Researcher: The target is the Os04g0293300 protein from Oryza sativa: MSTSSRPEVGRWSLAGATALVTGGSKGIGRAIVEELASFGATVHTCARNEATLNRCLEEWRAKKLAVTVSVRRVGAR

The starting minibinder is: SEEEEEVIILIRLLFNLLKKLKDDDDDEDNREIVRKIIKLLIELMRENPPFDYFSFRIPGSDDIFVQIRKP

Predicted complex (target, then binder):
């Protein structure tokens, strides 16, 4: 019996898929962004807090996750 | 078609349960649950080739919306 192989190669891939997640800079939204990207998806996320998004983007780039961000404002301001 | 709708409803309920847990993106239990939910979504997309995308909303805090589009 052999147990040296990885258990989940290939069948859990989102390679080529794209995703949009709003509210992805914190909490469960961020968990969803990071897990989707870890499965190979290209993810775009938005949130209202620019400083938090920029910090997230730095961390995501360091992890080689394919995530893009945009800042979402409420109303005219 | 009815099986597809039932799976989507289950996924929405699981995300609703997640929002009642810790709202902490570093929580390992939360991450494991999210990972399992995403695996269910991957299986759904593979078993139902006509679907181009899935979208759903997580009600409650911050109105999280998720849309995933197949290649």
């Amino acid at each position: 019996m052999s147990t040296s192989s990885r258990p989940e190669v290939g069948r859990w891939s989102l390679a080529g898929a794209t995703a949009l997640v709003t509210g992805g800079s914190k909490g469960i939204g961020r968990a969803i962004v990071e897990e989707l990207a870890s499965f190979g998806a290209t993810v775009h996320t938005c949130a209202r807090n620019e400083a938090t998004l920029n910090r997230c983007l730095e961390e995501w780039r360091a992890k080689k996750l394919a995530v893009t961000v945009s800042v979402r404002r409420v109303g005219a301001r | 078609s009815e099986e597809e709708e039932e799976v989507i409803i289950l996924i929405r309920l699981l995300f609703n349960l997640l929002k009642k847990l810790k709202d902490d993106d570093d929580d390992e239990d939360n991450r494991e649950i999210v990972r399992k939910i995403i695996k269910l979504l991957i299986e759904l997309m593979r078993e139902n080739p006509p679907f181009d995308y899935f979208s759903f909303r997580i009600p409650g805090s911050d109105d999280i919306f998720v849309q995933i589009r197949k290649p």

Modeller: Every structure and binding outcome here is a computed prediction, not a measurement.

Researcher: The first variant combines K39R and I64K. Binder K39 rests against target W12 and F39, and binder I64 against target I28 and G29. Is it predicted to lose affinity?

Modeller: Yes, the predicted loss is large. R39 keeps target W12 and forms a salt bridge with E35, but leaves F39. K64 trades its contacts for target G23. A charge may suit the nonpolar patch around target I28 poorly, though either replacement could be responsible. The starting sequence remains the working design.

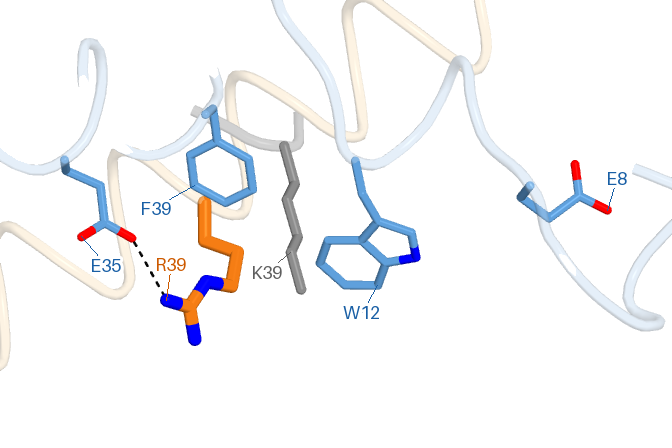
K39R near target E8, W12, E35 and F39, with the old side chain gray, the new one orange and target residues blue. Each close-up shows one of several predicted models, with close polar atoms joined by dashes; the discussion ignores those that don't recur across predictions.

Researcher: Next come I68R and P71I. Binder I68 grazes target T18, A19 and L36, while P71 lies against target G16 and A17. Does the modelled binder become less sticky?

Modeller: Yes, much less sticky in the prediction, so neither is kept. R68 only brushes target A17, and I71 has no stable contact. Arginine is plausibly a poor match for the nonpolar target A19 and L36, but the two effects cannot be separated.

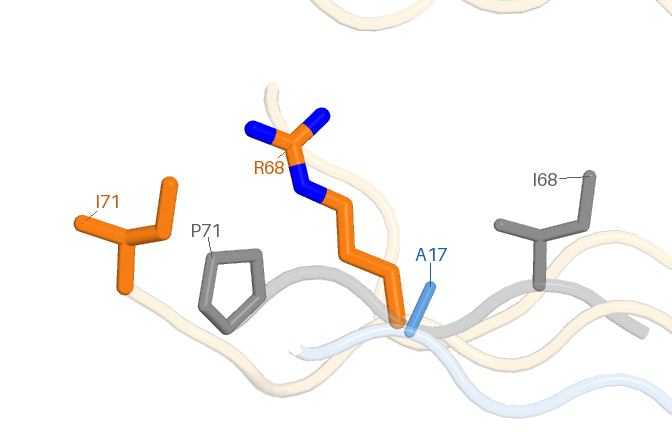
I68R and P71I near target A17, with the old binder laid onto the new pose.

Researcher: Binder D25 touches target G27 and forms a salt bridge with R30. Before I order D25L, is it expected to hurt binding?

Modeller: No, it looks essentially neutral and is not adopted. L25 settles against target I28 instead, and binder D23 loses its hydrogen bond to that residue's backbone. The new hydrophobic contact may offset the lost polar ones.

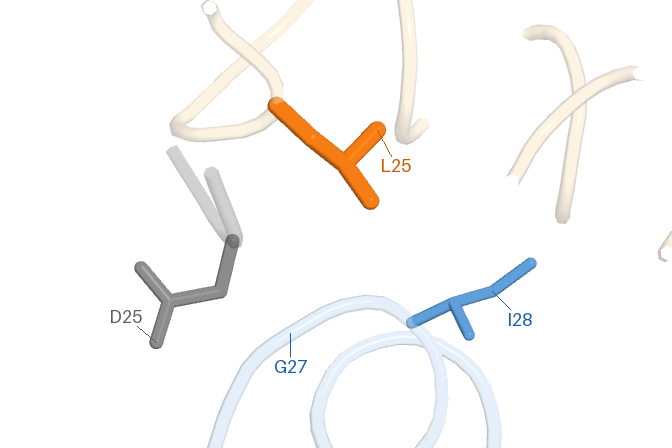
D25L near target G27 and I28, with the old binder laid onto the new pose.

Researcher: Binder D62 sits in a loop, just reaching target K26 and R48. Is D62E predicted to bind worse than the working design?

Modeller: No, they are comparable, so D62 stays. The longer glutamate makes a salt bridge with target R48, but such pairs often add little where water competes for the charges.

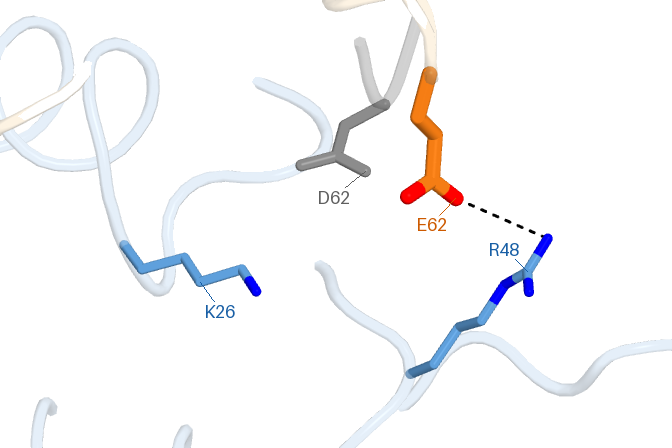
D62E with target K26 and R48.

Researcher: Binder R69, in the second strand, has a backbone hydrogen bond with target T18. Good or bad for predicted binding: R69Q?

Modeller: Neither, and it is not carried forward. Q69 makes the same bond, probably because pairing between backbones depends little on this side chain.

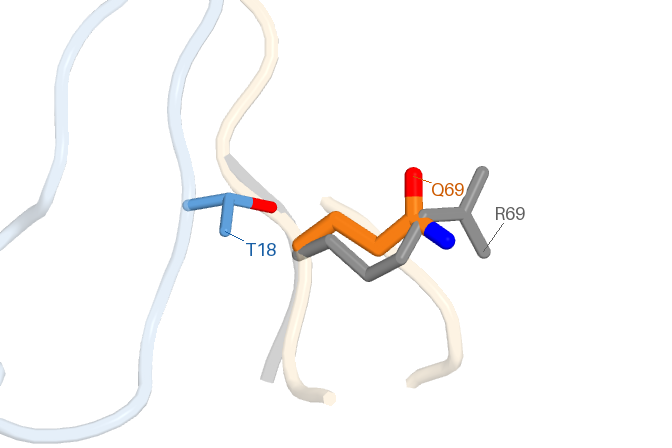
R69Q with target T18.

Researcher: Now R31N with I64L. Binder R31 lies on target A31 and forms salt bridges with E34 and E35, close to the like-charged R30. Binder I64 contacts target I28 and G29. Does computed affinity drop?

Modeller: Yes, sharply, and both are discarded. N31 merely grazes target A31, and L64 sits loosely among target V21, T22, I28, G29 and I32. Asparagine may be too short to reach the glutamates, and leucine may be the wrong shape despite being hydrophobic. Either could drive the loss.

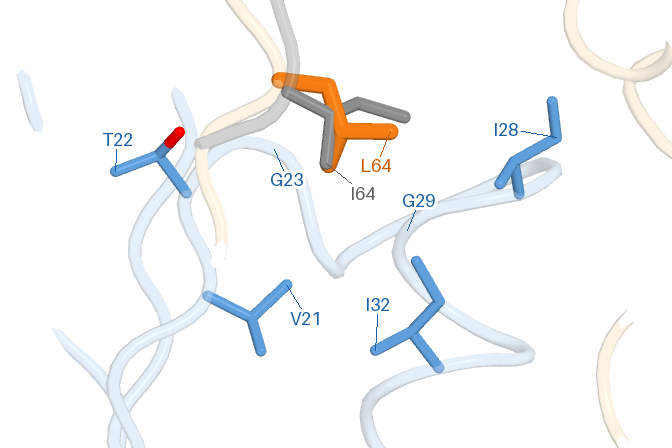
I64L among target V21, T22, G23, I28, G29 and I32.

Researcher: What about R31H alone, replacing the arginine that bridges to target E34 and E35? Is the binder expected to be less sticky?

Modeller: No, it is about equally sticky in the model, and R31 stays. H31 still lies against target A31, E34 and E35, and hydrogen-bonds to E34. The salt bridges seem dispensable here when another side chain covers that surface.

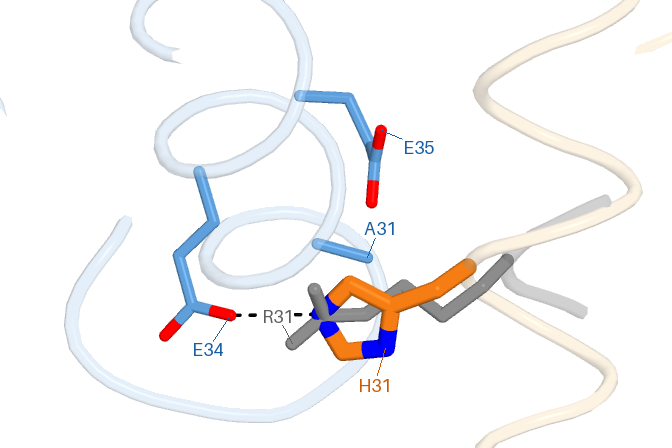
R31H with target A31, E34 and E35.

Researcher: The binder's terminal P71 touches target G16 and A17. Before P71M goes on the order sheet, does it harm predicted binding?

Modeller: No, it is essentially neutral and is left out. M71 holds on to target G16 only. Proline therefore seems unnecessary, which hints that I68R mattered more in the earlier pair, although isoleucine may behave differently from methionine.

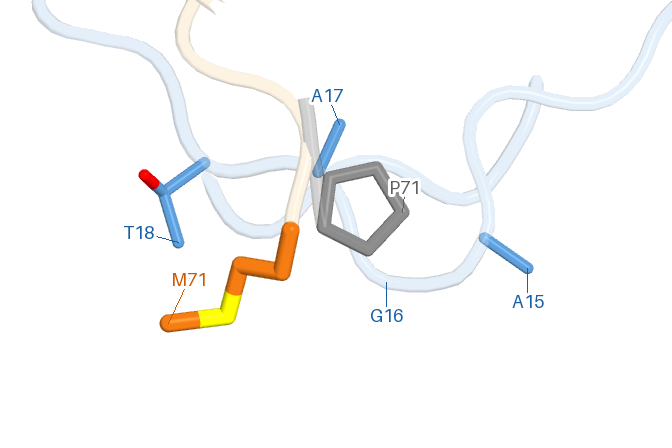
P71M with target A15, G16, A17 and T18.

Researcher: Binder V34, on the second helix, nestles against target A31, I32 and E35. Is V34I worse than the working design in the prediction?

Modeller: No, it is predicted to bind better, and it becomes the working design. I34 keeps the same neighbours, and its extra carbon probably fills the space against the target helix more fully. Binder I38, I42 and Q67 also gain contacts with target L14, S13 and L20, respectively, while binder F15 leaves target I32 and binder E43 leaves target W12.

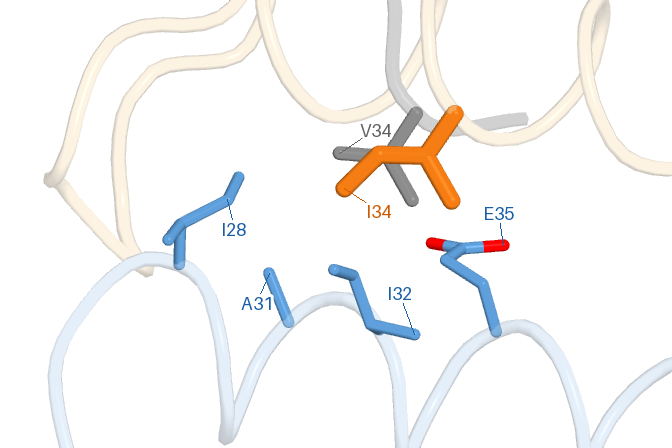
V34I with target I28, A31, I32 and E35.

Researcher: Binder R31 still contacts target A31 and pairs with E34 and E35. Is R31Y good or bad for modelled binding?

Modeller: Neither, so arginine stays. Y31 lies on target A31 and E35 and hydrogen-bonds to E34. As with histidine, a ring bearing a polar group appears able to stand in for the charge.

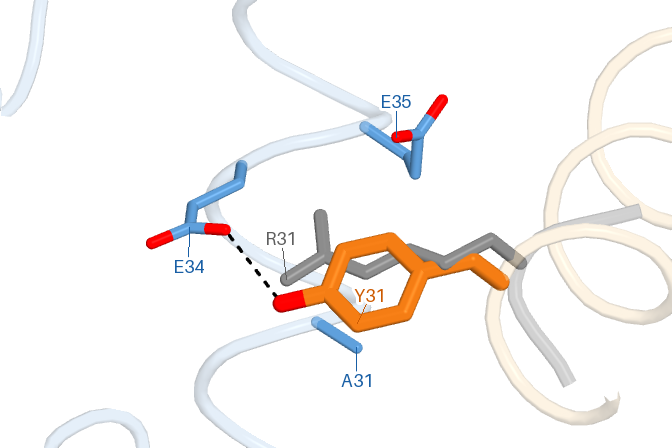
R31Y with target A31, E34 and E35.

Researcher: Take R35K with F65Y. Binder R35 touches target F39 and forms a salt bridge with E35. Binder F65 lies against target T22 and hydrogen-bonds to it through the backbone. Is any predicted affinity lost?

Modeller: No, it is preserved, and the working design is unchanged. K35 touches both target residues without the salt bridge, and Y65 retains the contacts with target T22. These conservative replacements seem to maintain the packing and strand pairing.

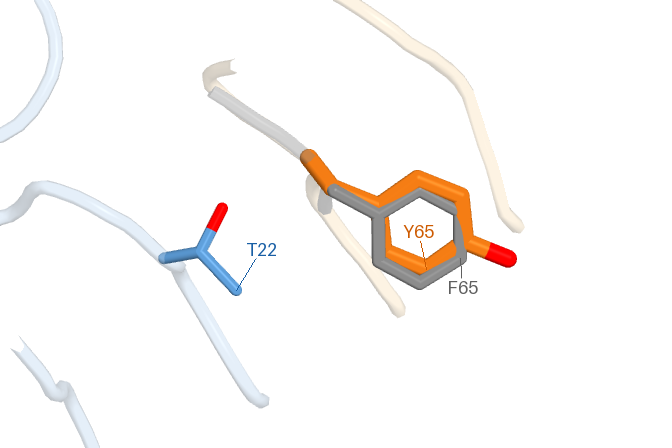
F65Y with target T22.

Researcher: Next is R35I with I68W. Binder R35 contacts target E35 and F39, and binder I68 now rests on target L36. Does the prediction show a less sticky binder?

Modeller: Yes, far less sticky, and both are dropped. No reliable bound arrangement emerges, so the new contacts cannot be read. Tryptophan could crowd target L36, or isoleucine could suit target E35 poorly, but both ideas are conjecture.

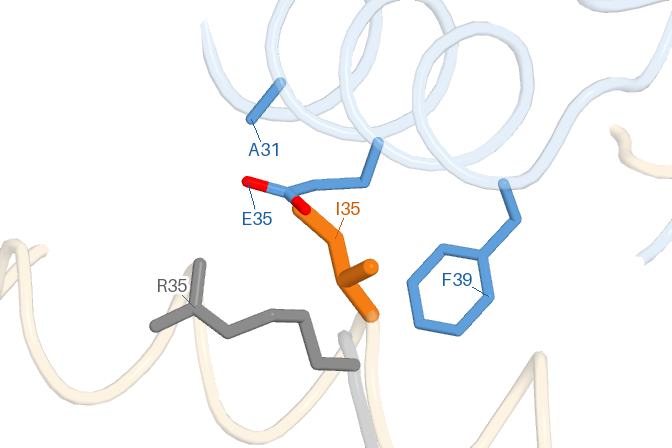
R35I near target A31, E35 and F39, with the variant laid onto the earlier design's pose.

Researcher: Consider R31W with R69S. Binder R31 covers target A31, E34 and E35, and R69 pairs with the backbone of target T18. Before I order it, is binding expected to suffer?

Modeller: Yes, predicted binding suffers badly, so neither is retained. S69 keeps the backbone bond, but W31 finds no lasting contact, and binder I34 comes away from target A31 and I32. The bulky tryptophan may unsettle the helix packing, though serine could also weaken the strand.

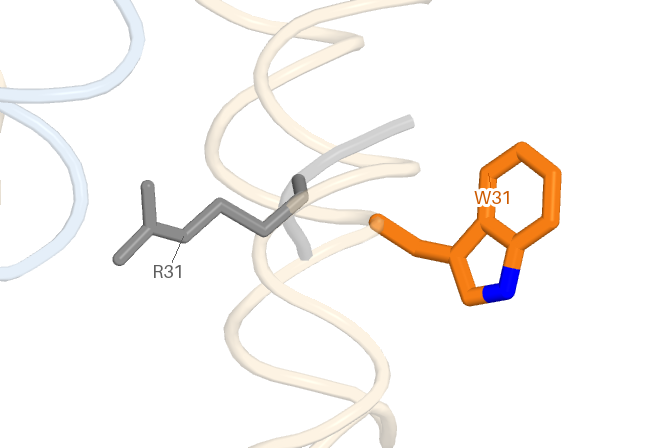
R31W, with the old binder laid onto the new pose and no target residue close enough to be drawn.

Researcher: Now K22A with R31H. Binder K22 only skims target I28, while R31 bridges to target E34 and E35. Is this variant computed to bind worse than the working design?

Modeller: Yes, worse, and it is set aside. A22 makes no stable contact, and H31 keeps the packing but hydrogen-bonds to target E35. Binder I38 loses target L14, and binder Q67 loses target L20. R31H was neutral earlier, which casts suspicion on K22A, but that was before V34I.

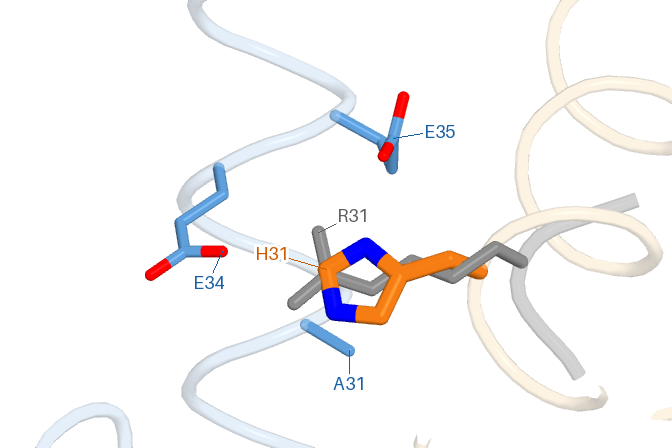
R31H beside target A31, E34 and E35.

Researcher: Binder R46 hydrogen-bonds to the backbone of target R11, with their positive charges close together. Binder I64 contacts target I28 and G29. Good or bad in the model: R46E with I64T?

Modeller: Good: predicted binding improves, and both join V34I in the working design. E46 has no persistent contact, and T64 keeps only target G29. Binder L21, E43 and M45 gain contacts with target I28, W12 and L14, respectively, though binder I42 leaves target F39. Removing the repulsion may help, and threonine retains isoleucine's branching near the backbone, which lysine and leucine lack. Neither replacement can be credited alone.

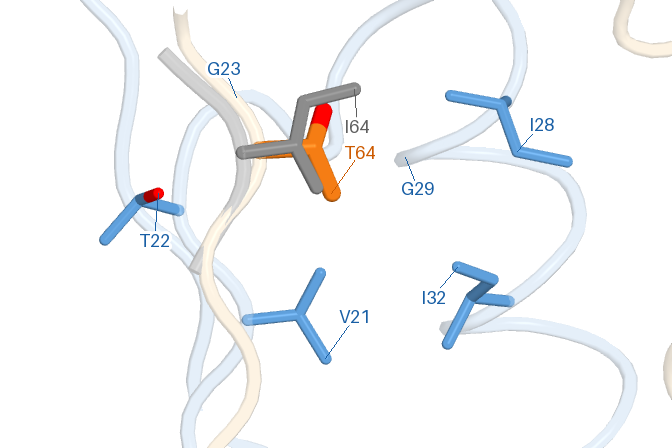
I64T among target V21, T22, G23, I28, G29 and I32.

Researcher: Binder E32, on the second helix, has no stable contact with the target. Does E32R lose predicted affinity?

Modeller: No, it is preserved, and E32 stays. R32 makes no lasting contact either, which probably explains why reversing the charge matters so little.

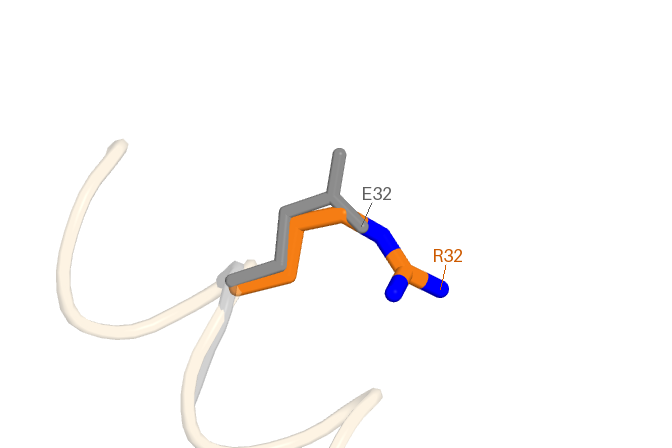
E32R, with no target residue close enough to be drawn.

Researcher: Binder D29 also has no regular partner on the target. Does D29E make the modelled binder less sticky?

Modeller: No, it is about as sticky in the prediction and is not taken up. E29 keeps the charge and still stays clear of the target, so there is presumably little to gain or lose.

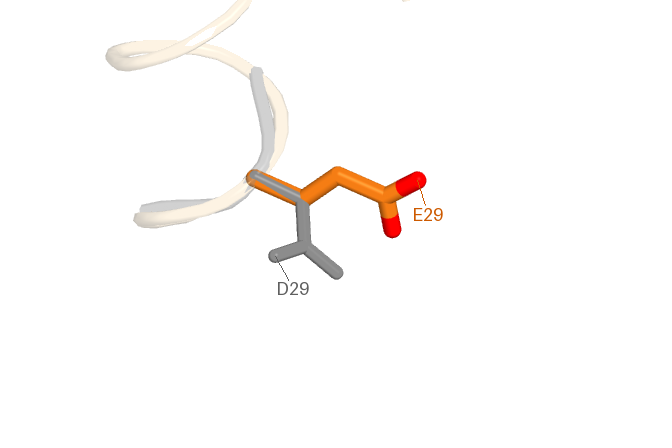
D29E, with no target residue near enough to be shown.

Researcher: Binder I8 and K19 are in the first helix, and neither contacts the target consistently. Before I order I8R with K19G, does the pair hurt predicted binding?

Modeller: Yes, it does, and both are rejected. Neither new residue engages the target, yet binder I34 loses target I32, and binder I38 and M45 lose target L14. Direct contacts at the replaced positions do not explain this. Glycine tends to destabilize helices and arginine may disturb the binder's own packing, so the effect could pass through the fold.

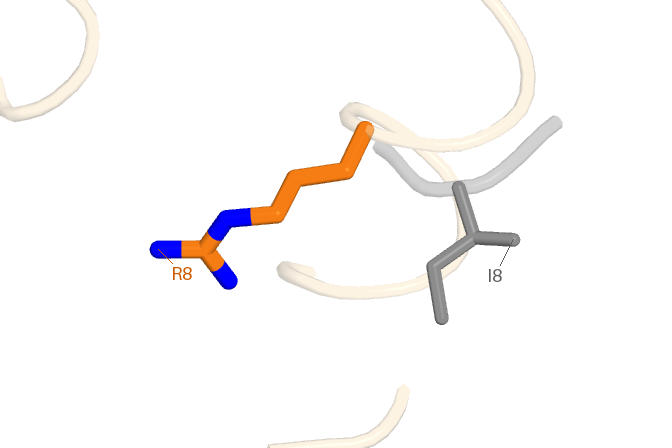
I8R, with the old binder laid onto the new pose and no target residue close enough to be drawn.

Researcher: Which design is best overall?

Modeller: The one carrying V34I, R46E and I64T. It is predicted to bind far better than the start, with a confidently modelled interface. Its sequence is: SEEEEEVIILIRLLFNLLKKLKDDDDDEDNREIIRKIIKLLIELMEENPPFDYFSFRIPGSDDTFVQIRKP

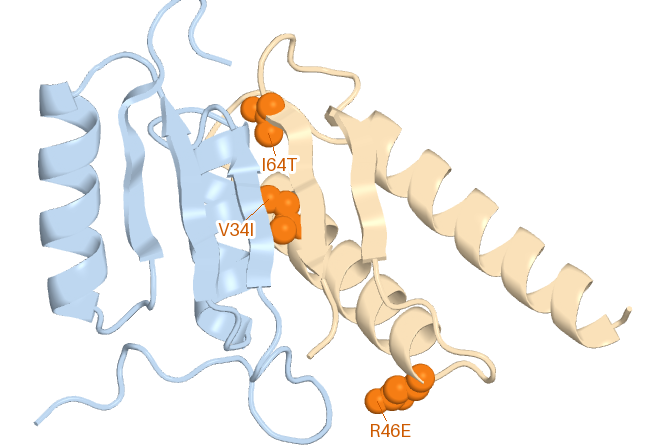
The whole final complex, with the target pale blue, the binder pale orange and the side chains that differ from the start as orange spheres.

Researcher: So what does this target want from a binder?

Modeller: The predictions favor a hydrophobic helix face beside a paired strand. On the helix, binder I34, I38, I42 and M45 together cover target L14, I28, A31, I32, L36 and F39, with isoleucine preferred to valine at 34. Binder K39 and E43 lie against target W12. Along the strand, binder residues 65, 67 and 69 bond to the backbone of target T22, L20 and T18, while nonpolar V66 and I68 meet target V21, I32 and L36.

Near target E34 and E35, the models accept arginine, tyrosine or, at least alongside V34, histidine at binder position 31, and arginine or lysine at 35. They favor glutamate at 46 together with threonine at 64. Individual salt bridges seem to matter less than packing.

They argue for caution with lysine or leucine at binder position 64, arginine or tryptophan at 68, asparagine or tryptophan at 31, and replacements that could loosen the first helix. Each of those warnings comes from paired replacements, so the individual blame remains uncertain.